# A nanobody against a carboxypeptidase-like regulatory domain-containing protein

An arginine stood out at this site, its long, positively charged side chain rising from a strand between an acidic loop and a patch of alanine, valine, leucine and threonine. It belonged to the target, a carboxypeptidase-like regulatory domain-containing protein from the bacterial candidate phyla. Every structure and binding effect described here was computed rather than measured.

Target sequence: MSAAGRLLRNRYVIVLGSLALATAAWNAYVALHDDGVIAGHVVAPDGRPAAGATVTLYERTLTTLEPRGTATTAEDGRFLFTGQRLHHFVLEARQEGVGVAPRTAYRLYFRGQNVTLPAPLALH

Starting nanobody (VHH): QVQLVESGGGLVQAGGSLRLSCAASGRISSSHWMGWFRQAPGKEREFVAVVSSSGSSTDYAHSVKGRFTISRDNAKNTVYLQMNSLKPEDTAVYYCAVYDFLPGGRLKAYWGQGTQVTVSS

This is the structural model for those sequences.
Amino acid sequence: MSAAGRLLRNRYVIVLGSLALATAAWNAYVALHDDGVIAGHVVAPDGRPAAGATVTLYERTLTTLEPRGTATTAEDGRFLFTGQRLHHFVLEARQEGVGVAPRTAYRLYFRGQNVTLPAPLALH
Amino acid sequence: QVQLVESGGGLVQAGGSLRLSCAASGRISSSHWMGWFRQAPGKEREFVAVVSSSGSSTDYAHSVKGRFTISRDNAKNTVYLQMNSLKPEDTAVYYCAVYDFLPGGRLKAYWGQGTQVTVSS
């Protein structure tokens, strides 16, 4: 390999390496924001949206149930978790003076699959 | 297409404050949620805060709770992050995000380009 070829490859390695790093960082950013969204709704016993309820997210592993965070439902009962790269998770919802939605397990086909729950979490 | 423009980053001394802004434009539903993430060099992206479409529900990362406040102005379709009591470990590129809830239970996420925040000791 000639010295000129090595020099050009070094400059191209630096430029392409910088572009690859920036692209990888951007792709990782997009992948983290594009993966792991868990969204749904919480309803009160009368079927109305439960605003201000606390939804707790757990990751189910082979041996444990690991807490990952909480979210508070909005005025329309909607909640959102983001950045969660999970395969198996459990949701629980609770609102003081209203009730509890018991732990419900969910299984995704791949880690961080975005999901919008088809049924609301019903407080009892 | 949705476009997100972050602003308000910069250099600040520890203990100082900054206010980040992110204006969203384009075709977005009225039920979209907005949020902030950050990424320090050599570290993974970290969730910072999220706010519901009405602004009534907010959630924060433990590391920023009590110091950062997320809010939004729906007339301007803009989300803000008021960062107080800044620490050197808050140094990162801060990205805004929009989560658009579409008919049929679909969700579409949009990301900004990021703004640098540097906190000197």

Numbering runs sequentially along each chain, without an antibody scheme. At the start, the binder's Trp33, in the CDR1 loop, and Tyr99 and Phe101, in CDR3, surrounded target Leu80, with Trp33 and Phe101 also reaching that arginine, Arg78. CDR2 lay along target Ala71 to Ala74, while the binder's framework residues Phe37 and Phe47 met target Thr82.

## Y99F

The binder's Tyr99 rested against target Val37, Leu80 and Thr82 and hydrogen-bonded to Thr82. Y99F removed its hydroxyl. Between this candidate and the starting design, the advantage in predicted binding went to the start.

Phenylalanine kept the packing but lost the hydrogen bond, and some CDR2 contacts also disappeared. The hydroxyl probably helped position the binder.

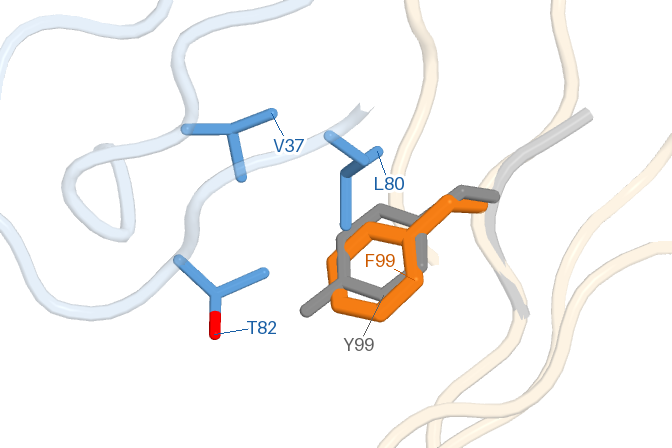
Y99F with the old binder overlaid on the new pose, showing the old side chain in gray, the new in orange, and target Val37, Leu80 and Thr82 in blue. Dashes in these pictures mark polar contacts in a single prediction; some don't hold up in repeat predictions, and the text doesn't count them.

## G105N

Gly105, in the binder's CDR3, made a backbone hydrogen bond to target Thr116. Were the binder to take on G105N, the prediction said, binding would improve.

Asparagine lay against target Thr116 and hydrogen-bonded to the backbones of Thr116 and Leu117. Its short amide likely suited the exposed main chain of this loop. This candidate became the best design so far.

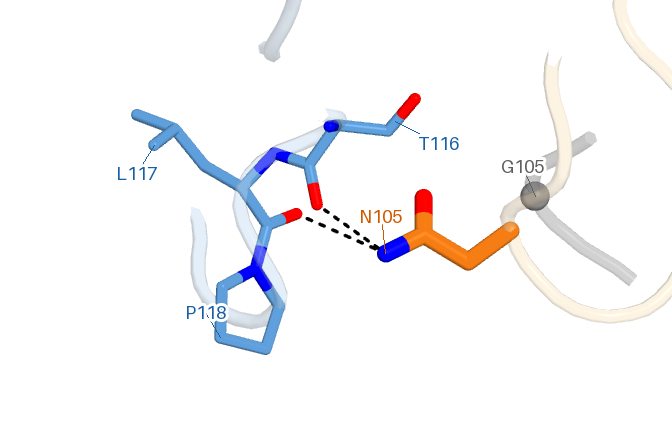
G105N beside target Thr116, Leu117 and Pro118.

## Y99R

Y99R put a flexible, charged chain where the binder's ring had met target Val37, Leu80 and Thr82. The computed consequence for complex formation was a large loss against the best design so far.

Arginine formed a salt bridge with target Asp35 but abandoned the tyrosine's contacts, and packing loosened elsewhere. The ion pair apparently could not pay for uncovering a largely nonpolar patch.

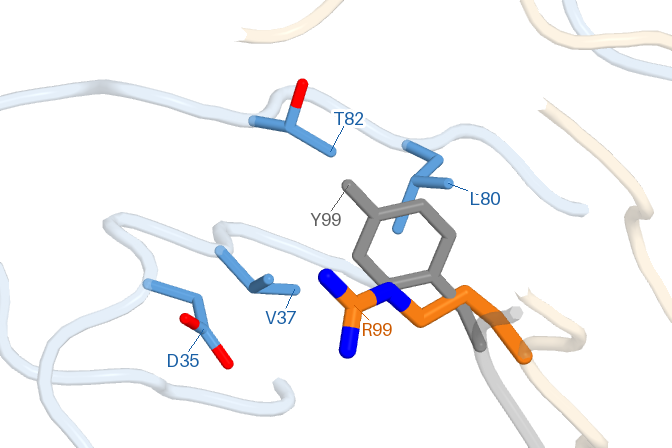
Y99R with target Asp35, Val37, Leu80 and Thr82.

## F101Y and N105E

F101Y added a hydroxyl to the binder ring touching target Ala39, Arg78 and Leu80, while N105E replaced the amide bonded to target Thr116 and Leu117. The modelled interaction suffered badly relative to the best design so far.

The tyrosine no longer reached target Leu80, and the glutamate kept only a backbone hydrogen bond to target Thr116. A carboxylate cannot donate hydrogen bonds as an amide does, but either edit could have caused the decline.

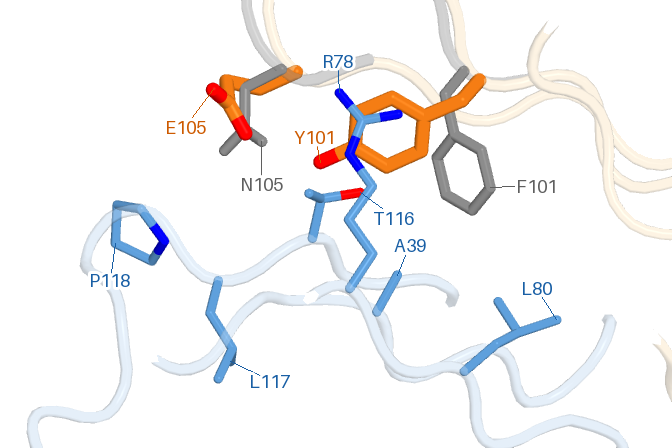
F101Y and N105E with target Ala39, Arg78, Leu80, Thr116 and Leu117.

## D59I

In the best design so far, the binder's Asp59 in CDR2 only grazed target Thr70. D59I made it branched and nonpolar. Set side by side, the two designs gave a large predicted advantage to the one with aspartate.

Isoleucine touched target Ala71, and contacts shifted widely: some appeared, but binder Trp33 left target Arg78 and binder Asn105 lost its bond to target Thr116. The local contacts did not explain so large a drop.

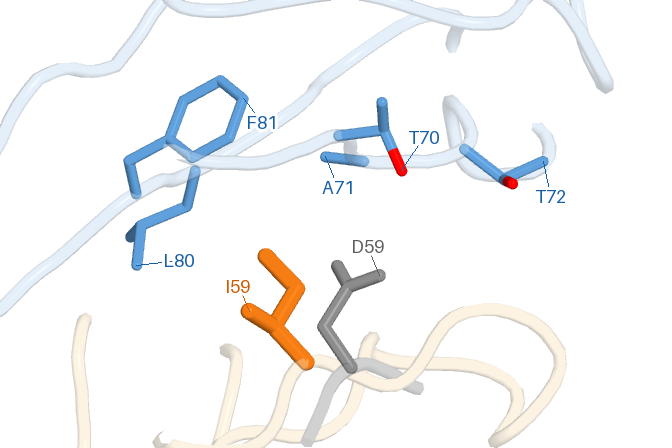
D59I near target Thr70, Ala71 and Thr72.

## F101L

F101L exchanged the binder's ring over target Ala39, Arg78 and Leu80 for a smaller aliphatic group. Were the best design so far to adopt it, the expected result would be a large loss of binding.

Leucine reached only target Arg78, which binder Trp33 no longer touched. New hydrogen bonds elsewhere did not compensate, suggesting that this position needed a ring's breadth as well as hydrophobicity.

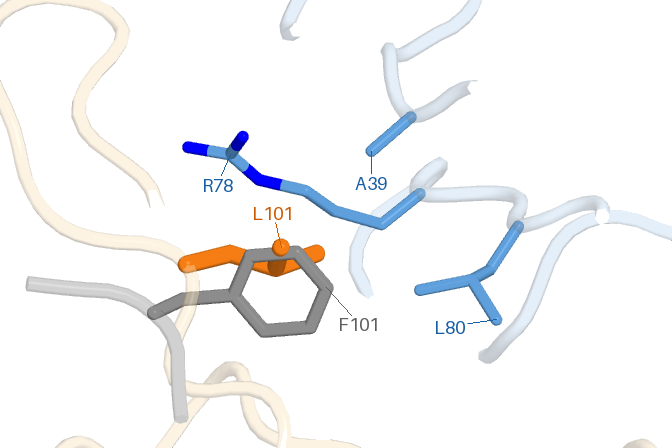
F101L with target Ala39, Arg78 and Leu80.

## Y99N

Y99N placed a short amide where the binder's tyrosine had spanned target Val37, Leu80 and Thr82. For complex formation, the predicted consequence was a steep fall from the best design so far.

The candidate could not be placed reliably on the target, so its contacts were unknown. Asparagine was presumably too short and polar to cover the patch.

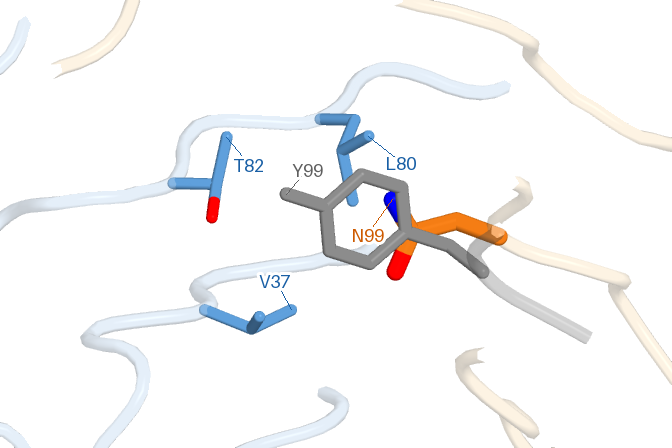
Y99N beside target Val37, Leu80 and Thr82.

## S54L and S57D

In the binder's CDR2, Ser54 brushed target Glu75, while Ser57 touched target Ala74 and hydrogen-bonded to the backbone of Thr72. With S54L and S57D together, the computed interaction fell far below that of the best design so far.

No dependable arrangement emerged. Added negative charge near the target's acidic loop was one plausible cause, although this candidate could not separate the edits.

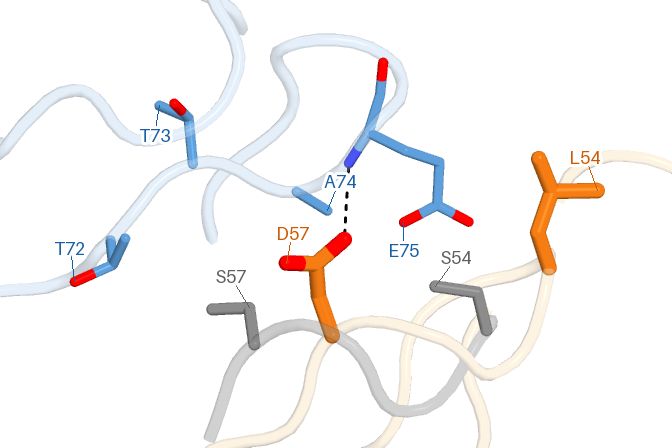
S54L and S57D along target Thr72, Thr73, Ala74 and Glu75.

## N105I

N105I swapped the binder's amide, bonded to the backbone of target Thr116 and Leu117, for a hydrocarbon. In predicted binding, the best design so far held a wide advantage.

The new contacts could not be established. Isoleucine's side chain cannot hydrogen-bond, and its branching may also have resisted a loop shape open to both glycine and asparagine.

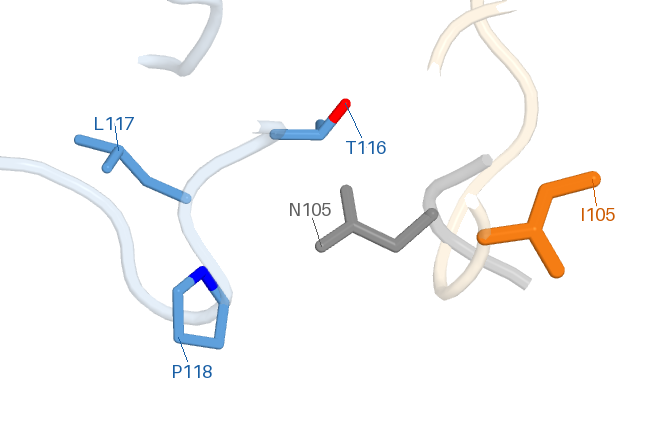
N105I overlaid on the earlier design's pose, with target Thr116, Leu117 and Pro118.

## F101P

F101P introduced proline where the binder's phenylalanine had covered target Ala39, Arg78 and Leu80. Were the best design so far to carry this edit, its modelled binding would be far weaker.

The complex had no trustworthy geometry. Proline removes the aromatic surface and restricts the backbone, so it may have both cost packing and distorted CDR3.

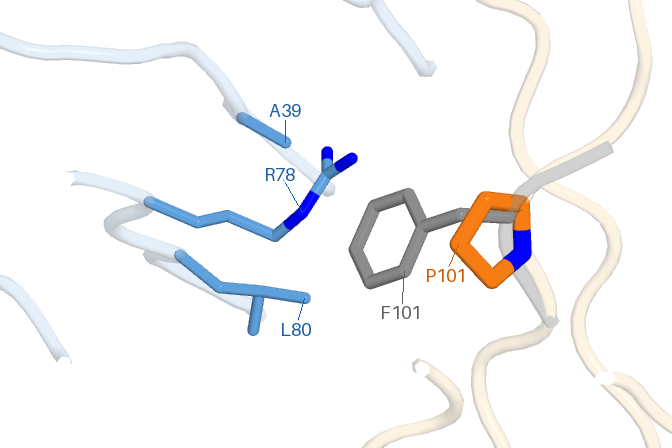
F101P superposed on the earlier design's pose, with target Ala39, Arg78 and Leu80.

## L107Q

The binder's Leu107, in CDR3, leaned on target Val37, and L107Q made it polar. The calculated effect on complex formation was a large loss from the best design so far.

The binder's placement became uncertain. Leucine had probably helped binder Tyr99 shield target Val37 from water, a role poorly suited to an amide.

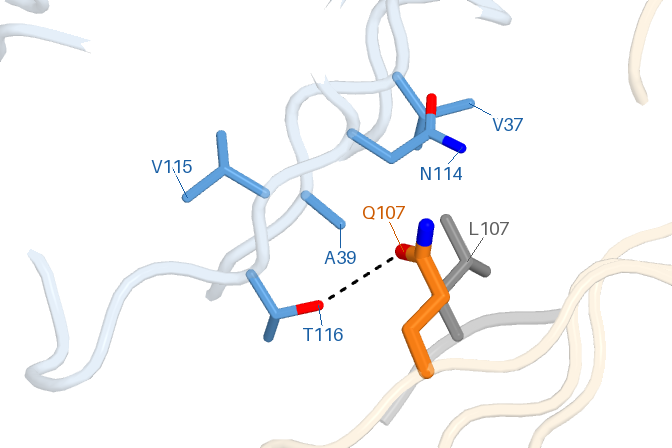
L107Q near target Val37, Ala39, Asn114 and Thr116.

## S57W and F101E

S57W enlarged the binder's serine beside target Thr72 and Ala74, and F101E put an acid in place of its ring on target Ala39, Arg78 and Leu80. The predicted interaction suffered heavily compared with the best design so far.

No contacts could be read with confidence. Crowding by tryptophan, loss of the phenylalanine's packing, or both might have been responsible.

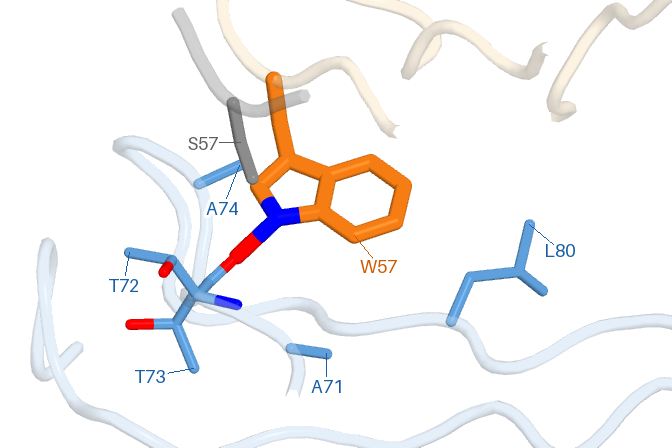
S57W with target Ala71, Thr72, Ala74 and Leu80.

## S57D

This candidate carried S57D as its only new edit, adding a charge where the binder's serine had met target Ala74 and the Thr72 backbone. The comparison of computed binding strongly favored the best design so far.

The complex was again too uncertain to interpret. Aspartate thus sufficed for a large decline without S54L, perhaps because its charge lacked a partner and lay near target Glu75.

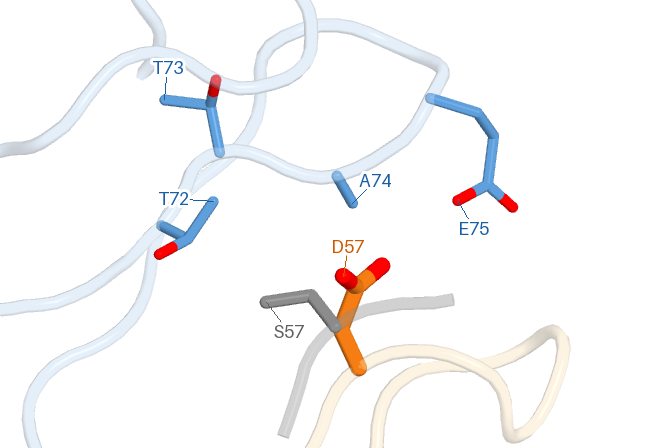
S57D beside target Thr72, Thr73, Ala74 and Glu75.

## S31D

The binder's Ser31, in CDR1, had no consistent contact with the target. Were it changed by S31D, the predicted result would be better binding than in the best design so far.

Aspartate formed a salt bridge with target Arg78, although it also approached the like charge of target Asp76. Elsewhere, binder Asp59 gained a hydrogen bond to the target's Thr72 backbone, and binder Arg45 lost a salt bridge to target Asp35. Attraction to the target's arginine seemingly outweighed the costs, and S31D was carried forward with G105N.

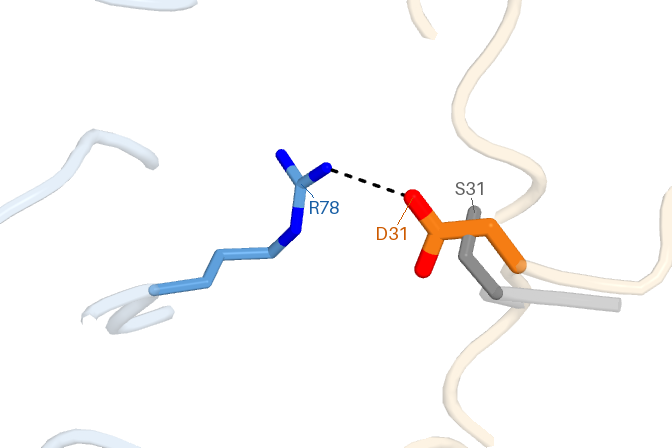
S31D with target Arg78.

## S57V and A109I

S57V replaced the binder's serine at target Thr72 and Ala74, while A109I enlarged a CDR3 alanine that scarcely reached target Asp35. Their modelled consequence for complex formation was a gain over the best design so far.

Valine nestled against target Thr72 and Ala74, and isoleucine against target Asp35. Binder positions 57 and 59 both gave up hydrogen bonds to the target's Thr72 backbone, so those bonds appeared dispensable. Added packing probably helped, though neither edit could be credited alone. Both were kept.

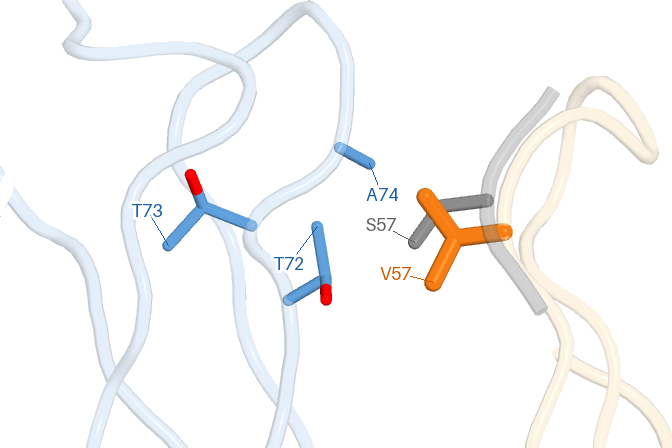
S57V beside target Thr72, Thr73 and Ala74.

## W33G and Y99E

W33G removed the binder side chain lying across target Ala74, Arg78, Phe79 and Leu80, while Y99E put an acid in place of the ring on target Val37, Leu80 and Thr82. The predicted interaction suffered severely compared with the best design so far.

Where this candidate would sit remained unclear. Losing both rings presumably uncovered much of the surface around target Leu80, but the share of each edit was unknown.

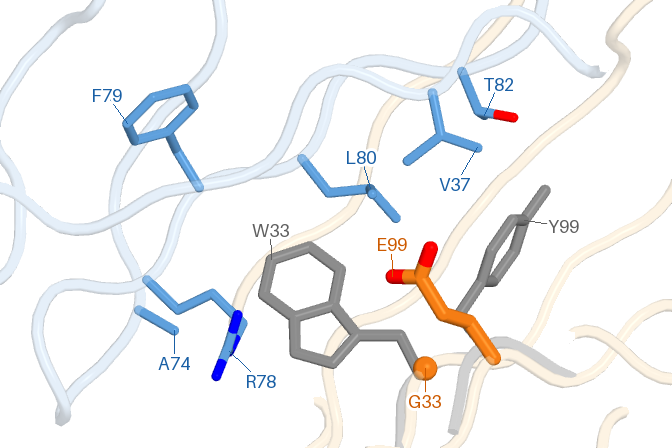
W33G and Y99E overlaid on the earlier design's pose, with target Val37, Ala74, Arg78, Phe79, Leu80 and Thr82.

## Y99M

Y99M substituted a flexible, nonpolar chain for the binder's ring on target Val37, Leu80 and Thr82. The advantage in expected binding went to the best design so far.

Methionine merely skimmed target Leu80, and binder Phe37 lost touch with target Gly83. Like phenylalanine, it was less costly than arginine or asparagine had been, suggesting that nonpolar bulk supplied part of what tyrosine offered.

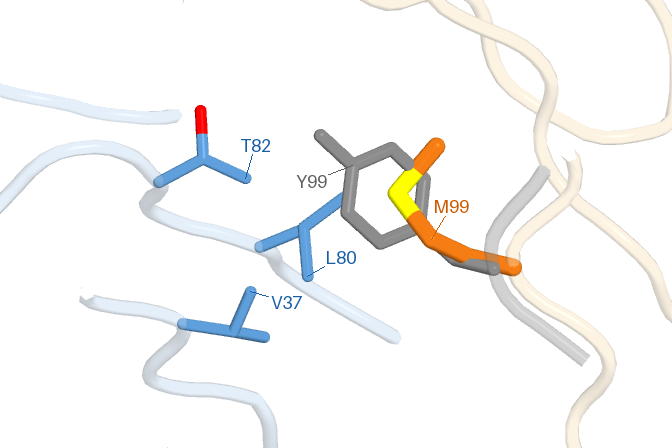
Y99M with target Val37, Leu80 and Thr82.

## S31D, S57V, G105N and A109I together

The best design overall carried these four edits. It was predicted to bind far better than the start, and its interface was modelled with confidence.

Final nanobody: QVQLVESGGGLVQAGGSLRLSCAASGRISSDHWMGWFRQAPGKEREFVAVVSSSGSVTDYAHSVKGRFTISRDNAKNTVYLQMNSLKPEDTAVYYCAVYDFLPGNRLKIYWGQGTQVTVSS

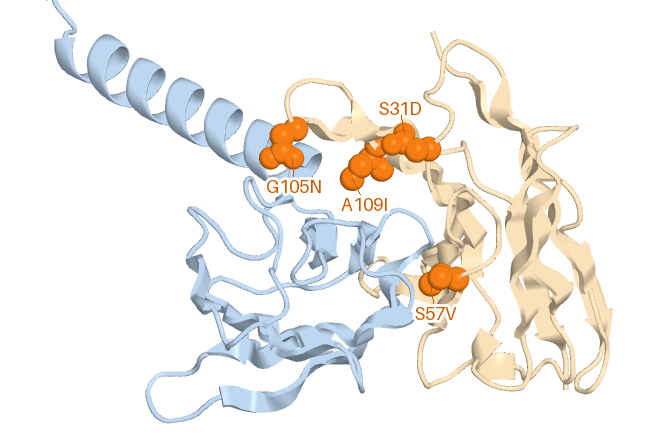
The whole final complex, with the target in pale blue, the binder in pale orange and the side chains that differ from the start as orange spheres.

## What this target wants from a binder

The predictions favored an aromatic core of binder Trp33, Tyr99 and Phe101 over target Val37, Ala39, Arg78 and Leu80, flanked by the binder's nonpolar Leu107. Position 99 did best with both a ring and a hydroxyl for target Thr82, and position 101 with phenylalanine. The case for Trp33 rested mainly on its contacts, since it was never changed alone.

Around that core, they favored aspartate at binder position 31 to pair with target Arg78, and asparagine at 105 to hydrogen-bond with the backbone of target Thr116 and Leu117. The binder's branched, nonpolar Val57 and Ile109 were favored as a pair.

They argued against shrinking the core rings or giving up nonpolar packing for polar groups, even when a salt bridge resulted. Aspartate at binder position 57 and isoleucine at 59 or 105 also brought large predicted losses.